Designing a minibinder against Immunity protein 22

This site on Immunity protein 22 mixes aromatic and other nonpolar side chains with serines, exposed backbone and charges of both signs, spread over strands and loops. A helical minibinder, here 94 residues long, has to cover that surface while making up for the water it strips from polar groups.

The target sequence: MKTLYKSNRKFRIWAYMVSHSSLILRSEMKYPDQDDYAESISSNIDIEFWAVSYINLPSDLLGINIREITSEALPKEINKDLLIFDMRIFELKSDESKYYVIAGGILIGENKWINQDRIFNYDSNLKHDKILFQS

The starting binder: GMSVAELIEFYGKQLDELLAEFEERFKEAQTVDEAKALASELENKLEKVHDEFSDAAHKVDDPDFAKLYRKFQLIYHKHRRPIEGELNEFRNAQ

Here is the predicted structure of the unmutated complex.
Amino acid sequence: MKTLYKSNRKFRIWAYMVSHSSLILRSEMKYPDQDDYAESISSNIDIEFWAVSYINLPSDLLGINIREITSEALPKEINKDLLIFDMRIFELKSDESKYYVIAGGILIGENKWINQDRIFNYDSNLKHDKILFQS
Amino acid sequence: GMSVAELIEFYGKQLDELLAEFEERFKEAQTVDEAKALASELENKLEKVHDEFSDAAHKVDDPDFAKLYRKFQLIYHKHRRPIEGELNEFRNAQ
Repeated sequence: MKTLYKSNRKFRIWAYMVSHSSLILRSEMKYPDQDDYAESISSNIDIEFWAVSYINLPSDLLGINIREITSEALPKEINKDLLIFDMRIFELKSDESKYYVIAGGILIGENKWINQDRIFNYDSNLKHDKILFQS
Repeated sequence: GMSVAELIEFYGKQLDELLAEFEERFKEAQTVDEAKALASELENKLEKVHDEFSDAAHKVDDPDFAKLYRKFQLIYHKHRRPIEGELNEFRNAQ
């Protein structure tokens, strides 16, 4: 399976909204006056999943490599009944460990929002500055 | 009242109607700002349909609620997801 997205940045679970079954992982931007600032971290990166049926993630991930896998590659202890209706399997590799999200889709974007996101602090004008991946 | 499956069909048609309406209105957009305004209006209207579905569905005692609710989430996001991609393509074509 081909890598959809790879980053060395730290991501954490930012938000989950039951009403939309939506999950956001965010790697927060830094500002120029902060220690560790670099231009490569001048934006937030949000990884958005929707119609989520399964989450197996630690709260923090140092580095991330995301692939879409088939049901044959899913660990057998995970209930495959969760794969009805064209549900997709996203494998998240971090620090040699593998984690899983089962969802309807994924979008990865960059933004400079302060304390806002597209599920809890929704604003109809919230648009990512750049789409890194979408499917 | 309606079953959750019937609510999915009912509100799914409303999502379809909104996309059809806005497809015509997007053809008339001449600037990125006009396209952004239409996209925001569409997203808000789709969200309202989702909220109405959610409110109605939660009142129905259905043993398959979680499964059917997730089915609607897939439908909803299939309607919403292309909007941001289309805006980025519009912006890049200038």

All structures and binding changes here are computed rather than measured, reflecting how a model judges each variant's interface. Every swap is made in the binder, and each variant is built on the current lead, the best design so far.

Binder N88, on helix 3, only grazes target I131. Is N88Y an upgrade over the starting design for binding?

Prediction: No, it's a sideways move. The tyrosine finds no lasting partner, which suggests that the extra bulk goes unused. The starting design remains the lead.

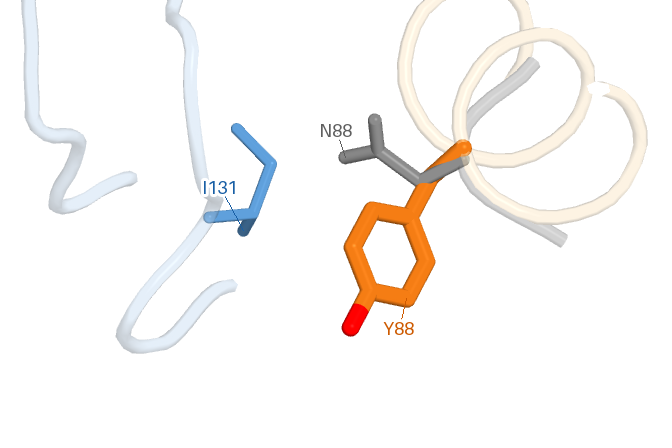
N88Y beside target I131, with the old side chain in gray, the new one in orange and the target in blue. These views use one predicted model apiece and draw its polar contacts as dashes; the text goes by what most predictions agree on, which may be fewer bonds.

Binder E43, on helix 2, forms a salt bridge with target K127. Would E43G be considered an affinity-maturing change?

Prediction: No, modelled affinity stays flat, and the swap is left behind. Glycine gives up the bridge at no apparent cost, perhaps because water competes well for such charged groups.

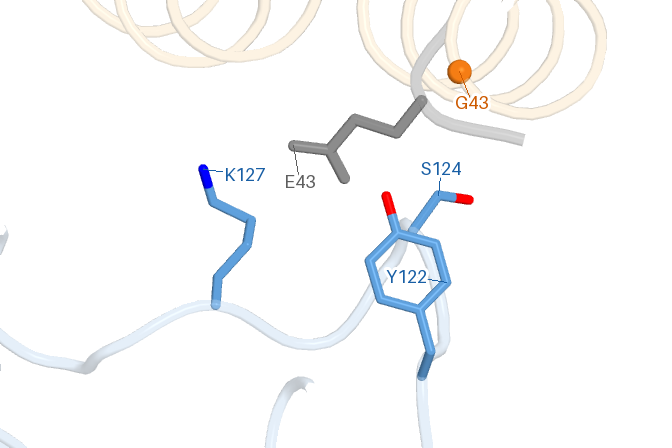
E43G with target Y122, S124 and K127.

Binder R81, on helix 3, lies against target W50, Q134 and S135, close to the like charge of target R88. Does R81K make the association less stable?

Prediction: No, computed stability is about the same, and the lead keeps R81. Lysine holds no steady contact, so the arginine's contacts seem to bring little net benefit.

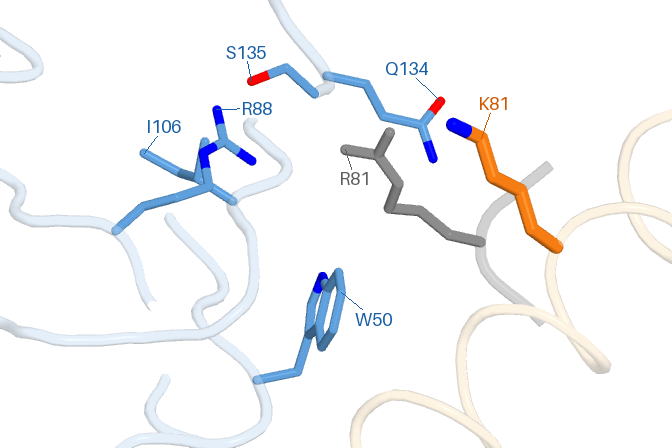
R81K with target W50, R88, Q134 and S135.

Binder H50, on helix 2, hydrogen-bonds to the backbone of target S19 and both bonds to and rests against target H20. Which binds more strongly, H50S or the current lead?

Prediction: The lead is expected to bind more strongly. The variant cannot be placed reliably on the target. Serine is probably too short to reach this loop as histidine does.

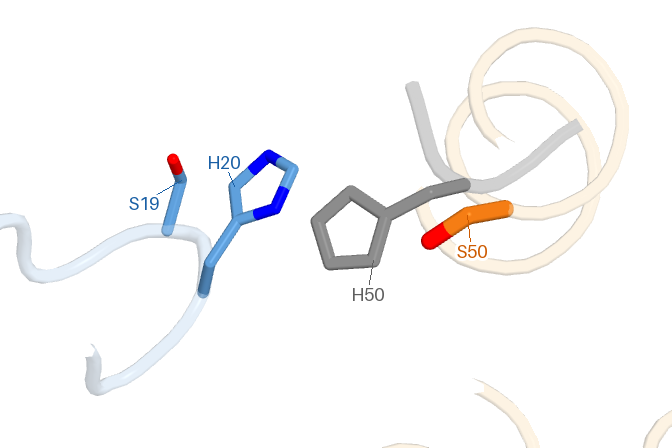
H50S with target S19 and H20.

E43N/N88Y replaces both the binder's salt bridge partner for target K127 and its light contact with target I131. Where does this variant land relative to the current lead?

Prediction: On par, so neither swap is kept. Binder N43 settles against target S124, while the tyrosine again goes unused. The bridge still looks dispensable.

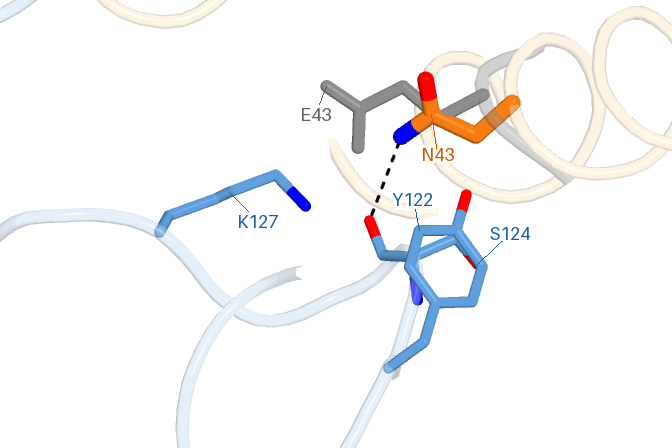
E43N with target Y122, S124 and K127.

Binder N44, on helix 2, hydrogen-bonds to target S124. Is N44T an upgrade over the current lead?

Prediction: No, it's a sideways move, and the lead is unchanged. Threonine makes no regular contact, so that hydrogen bond appears to contribute little.

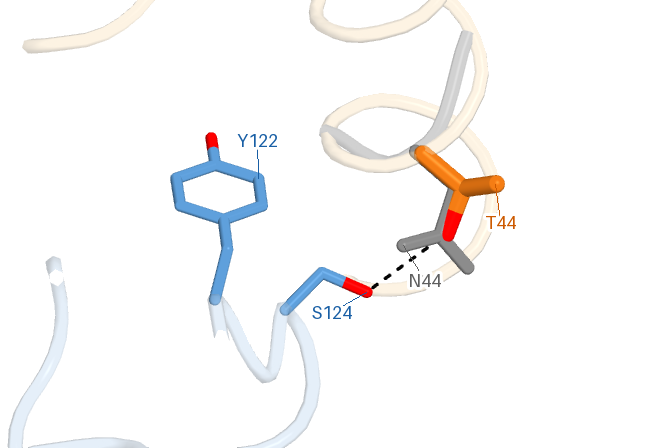
N44T with target Y122 and S124.

Binder H77, on helix 3, leans on target W50, while binder E43 pairs with target K127. Would E43R/H77F count as affinity maturation?

Prediction: No, it erodes predicted affinity and is dropped. No dependable bound structure emerges. Arginine may repel target K127, or phenylalanine may lack polar groups needed at binder position 77, but the pair cannot separate these causes.

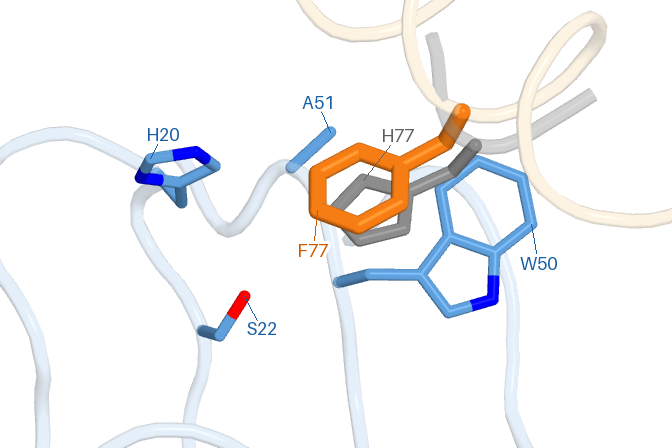
H77F with target H20, S22, W50 and A51.

Binder Y69, on helix 3, touches target S19 and hydrogen-bonds to its backbone. Does E43R/Y69F, which also reverses the charge facing target K127, make the association less stable?

Prediction: Yes, the modelled association becomes far less stable, with no trustworthy placement, and the lead stands. Phenylalanine lacks tyrosine's hydroxyl, so a lost backbone bond is a plausible cause. However, E43R is shared with the previous variant and could be hurting both.

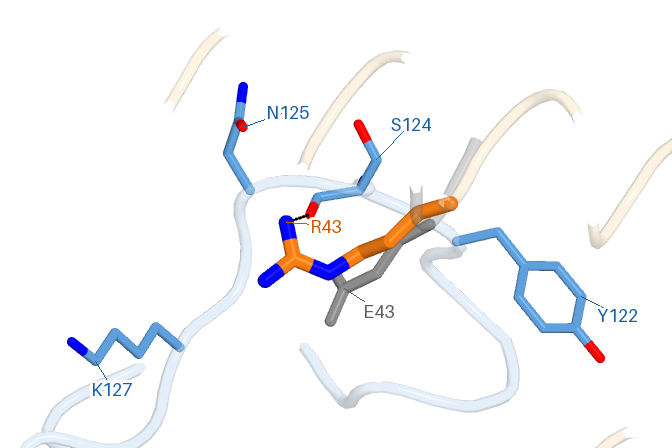
E43R with target Y122, S124, N125 and K127.

Binder E84, on helix 3, forms a salt bridge with target R118, bonds to the backbone of target H128 and touches target I131. Rank E84K against the current lead: which binds more strongly?

Prediction: The lead has the stronger computed binding and stays. The variant's bound arrangement is uncertain, but lysine probably turns attraction to target R118 into repulsion.

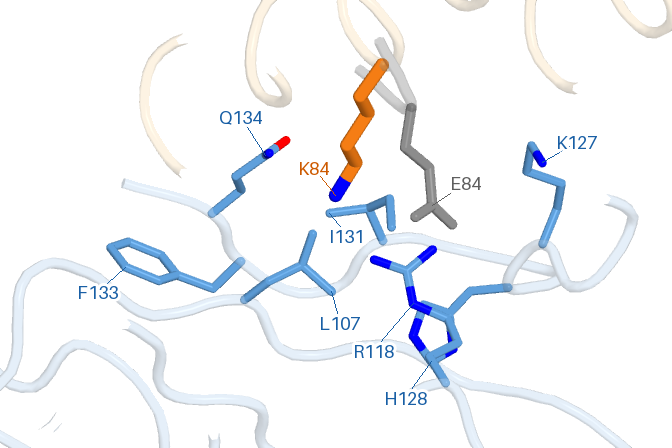
E84K laid onto the lead's pose, with target L107, R118, H128 and I131.

Binder K71, on helix 3, rests against target F85. Where does K71I land relative to the current lead?

Prediction: On par, and it is not carried forward. Isoleucine meets the same ring, suggesting that the carbon stretch of lysine already supplies enough nonpolar surface.

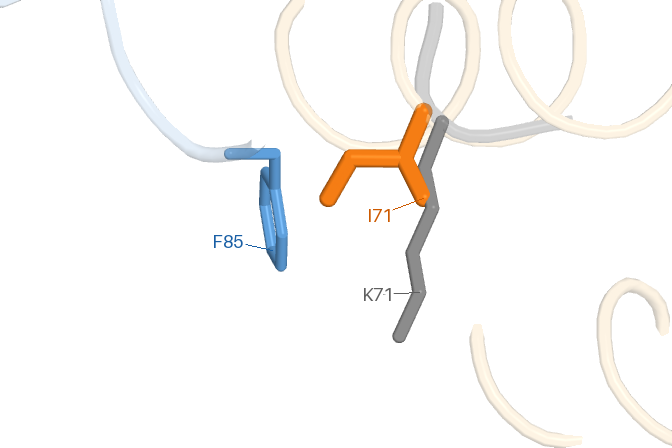
K71I with target F85.

Binder R70, on helix 3, lies across target S53 and M87. Is R70S an upgrade for binding?

Prediction: Yes, it's a predicted upgrade and becomes the current lead. Serine just brushes target M87. Elsewhere, binder H77 gains contact with target A51 and a bond to the backbone of target H20, and binder R81 pairs with target E48. Removing a bulky, charged group from a partly nonpolar patch may let the helix seat better.

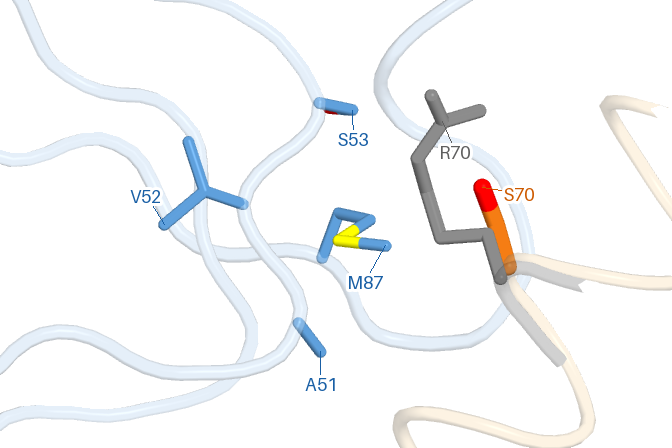
R70S with target A51, V52, S53 and M87.

Binder S70 now skims target M87, and binder Q73, a turn along the helix, contacts target H20 and A51. Would S70L/Q73N be an affinity-maturing change?

Prediction: Yes, it matures modelled affinity, and both swaps join the lead. Leucine covers target A51 and M87. Asparagine fits against target H20 and S21, hydrogen-bonding to that serine and to the backbone of target S19. Each side chain seems to match its surroundings, one nonpolar and one polar, though neither can be credited alone.

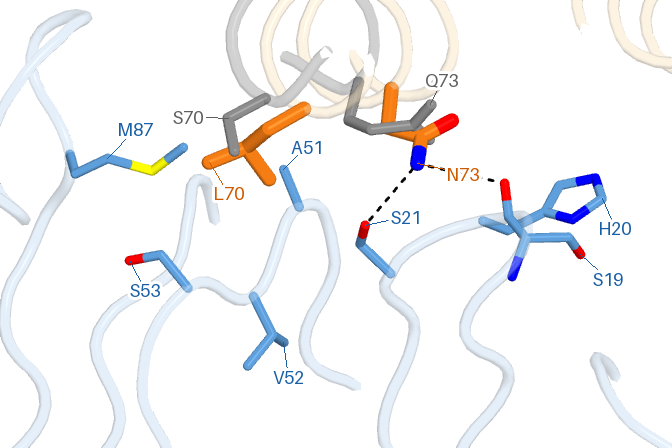
S70L/Q73N with target S19, H20, S21, A51 and M87.

In this lead, binder E43 bonds to target Y122 and pairs with target K127, while binder E84 pairs with target R118 and touches target I131. Does E43G/E84D make the association less stable?

Prediction: No, expected stability is about the same, so the lead is retained. Glycine makes only glancing contact with target S124. Aspartate keeps the bridge to target R118, suggesting that charge matters more than length at binder position 84.

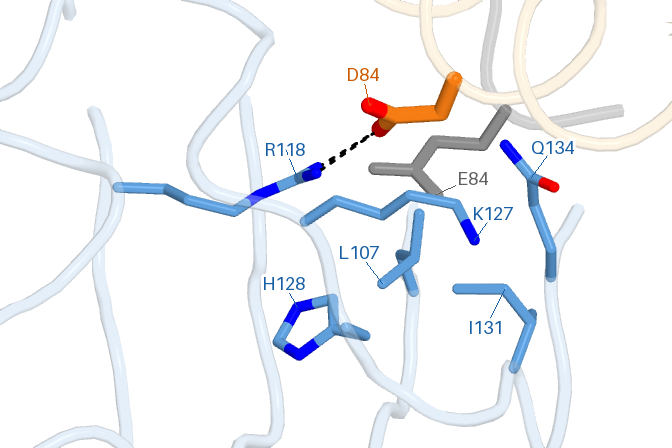
E84D with target L107, R118 and I131.

Binder K67, on helix 3, lies against target I84 and F85, and binder N73 bonds to target S19 and S21. Which binds more strongly, K67L/N73G or the current lead?

Prediction: The lead is predicted to bind far more strongly and stays. Leucine keeps both of the lysine's partners, whereas glycine loses the hydrogen bonds and scarcely reaches target A51. That points toward N73G, which may also loosen the helix, although the swaps are not tested apart.

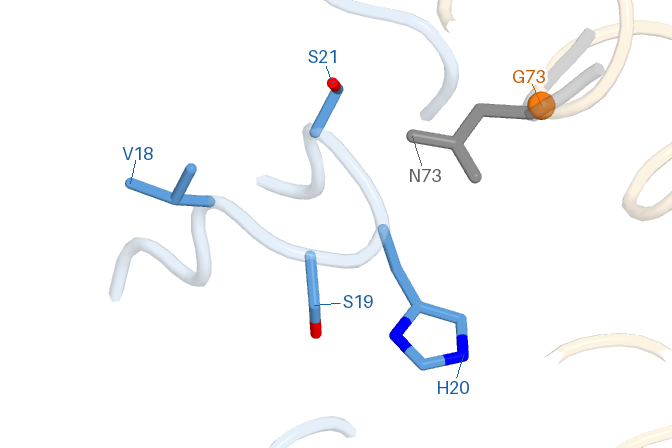
N73G with target V18, S19, H20 and S21.

Binder R81 currently rests on target W50 and Q134, with the positive target R88 nearby. Where does R81M land relative to the current lead?

Prediction: Above it, making this the new lead. Methionine lies against target W50 and S135, and its backbone bonds to target Q134. Farther along, binder N88 meets target I131 and binder R91 bonds to the backbone of target H128. Since lysine brought no gain earlier, the benefit plausibly comes from covering the tryptophan without a positive charge.

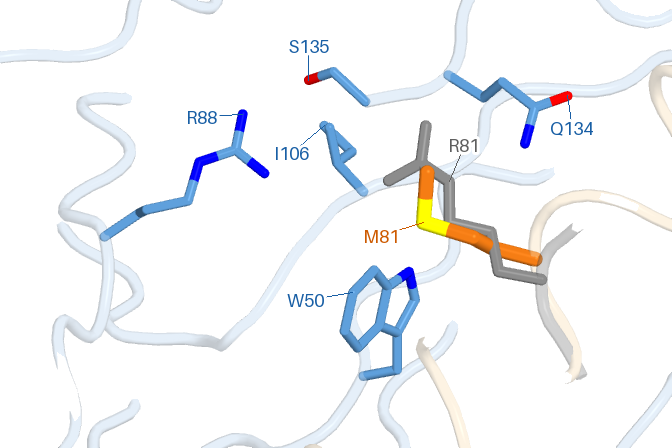
R81M with target W50, R88, Q134 and S135.

Binder L42, on helix 2, has no consistent target contact, while its neighbor E43 still engages target Y122 and K127. Is L42Y/E43Q an upgrade over the current lead?

Prediction: Yes, it's a large computed upgrade, and both swaps are kept. Tyrosine also stays off the target, and glutamine only grazes target S124 and K127. Binder S40 trades a bond to the backbone of target S124 for one to target K127, binder N44 bonds to target S124, and binder H77 regains target A51. These small shifts do not readily explain so large a gain.

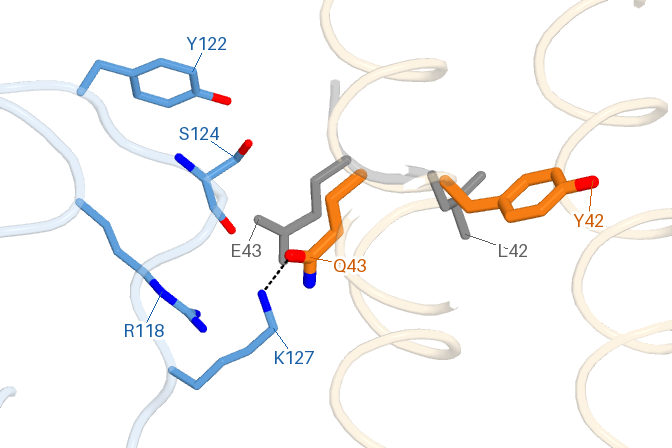
L42Y/E43Q with target R118, Y122, S124 and K127.

Binder H50 bonds to the backbone of target S19 and leans on target H20, while binder K67 contacts target I84 and F85. Would H50M/K67L be considered affinity-maturing?

Prediction: No, it sharply erodes predicted affinity and is discarded. Leucine again preserves its contacts, but methionine loses the backbone bond and hardly meets the loop. Together with H50S, this suggests that the histidine matters. Still, K67L appears only in variants that fare far worse, so it cannot be cleared.

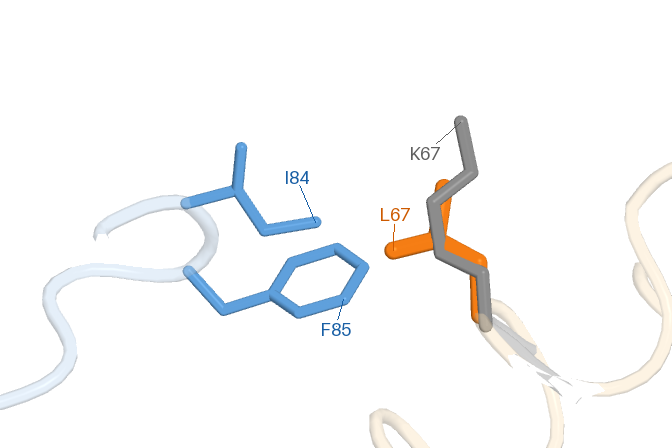
K67L with target I84 and F85.

Binder E47, on helix 2, bonds to target H20 and lies against it and target Y122. Binder E84 touches target L107 and pairs with target R118. Does E47A/E84R make the association less stable?

Prediction: Yes, the modelled association becomes far less stable, and the lead stands. Alanine retains only target Y122, and arginine sets a positive charge beside target R118. Binder R80 also loses a salt bridge to target E48. Repulsion would agree with the E84K result, though losing the bond to target H20 may contribute.

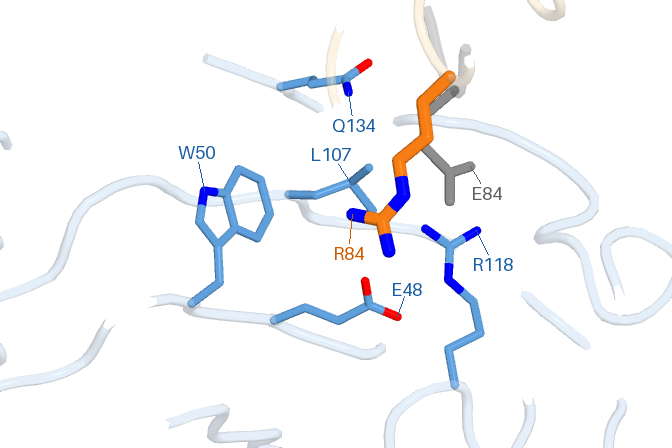
E84R with target E48, W50, L107, R118 and Q134.

The best design overall carries L42Y/E43Q/R70L/Q73N/R81M. It is predicted to bind far better than the start, with a confidently modelled interface.

Its sequence: GMSVAELIEFYGKQLDELLAEFEERFKEAQTVDEAKALASEYQNKLEKVHDEFSDAAHKVDDPDFAKLYLKFNLIYHKHRMPIEGELNEFRNAQ

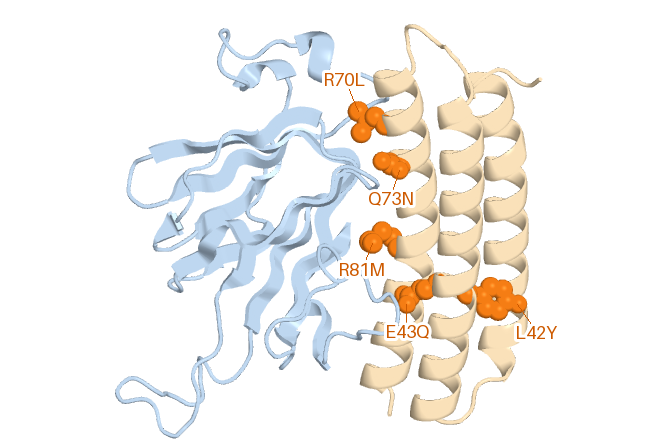
The whole final complex, with the target pale blue, the binder pale orange and the side chains that differ from the start as orange spheres.

The predictions favor a binder that offers hydrogen bonds to the target's S19 to S22 stretch, especially its backbone. Binder H50, Y69, N73 and H77 supply these, with E47 alongside. Variants that strip this chemistry or cut its reach all fare worse, though only position 50 is tested alone.

Beside that polar stretch, they favor nonpolar side chains: leucine at binder position 70 over target A51 and M87, and methionine at binder position 81 against target W50. Binder position 84 is best kept acidic to meet target R118. Tyrosine and glutamine at binder positions 42 and 43 are favored as a pair, for unclear reasons.

The predictions disfavor positive charge at binder positions 70, 81 and 84, and possibly 43. They show no reward for greasier side chains facing target I84 and F85, and they warn against trading hydrogen bonds around target S19 and H20 for nonpolar contact.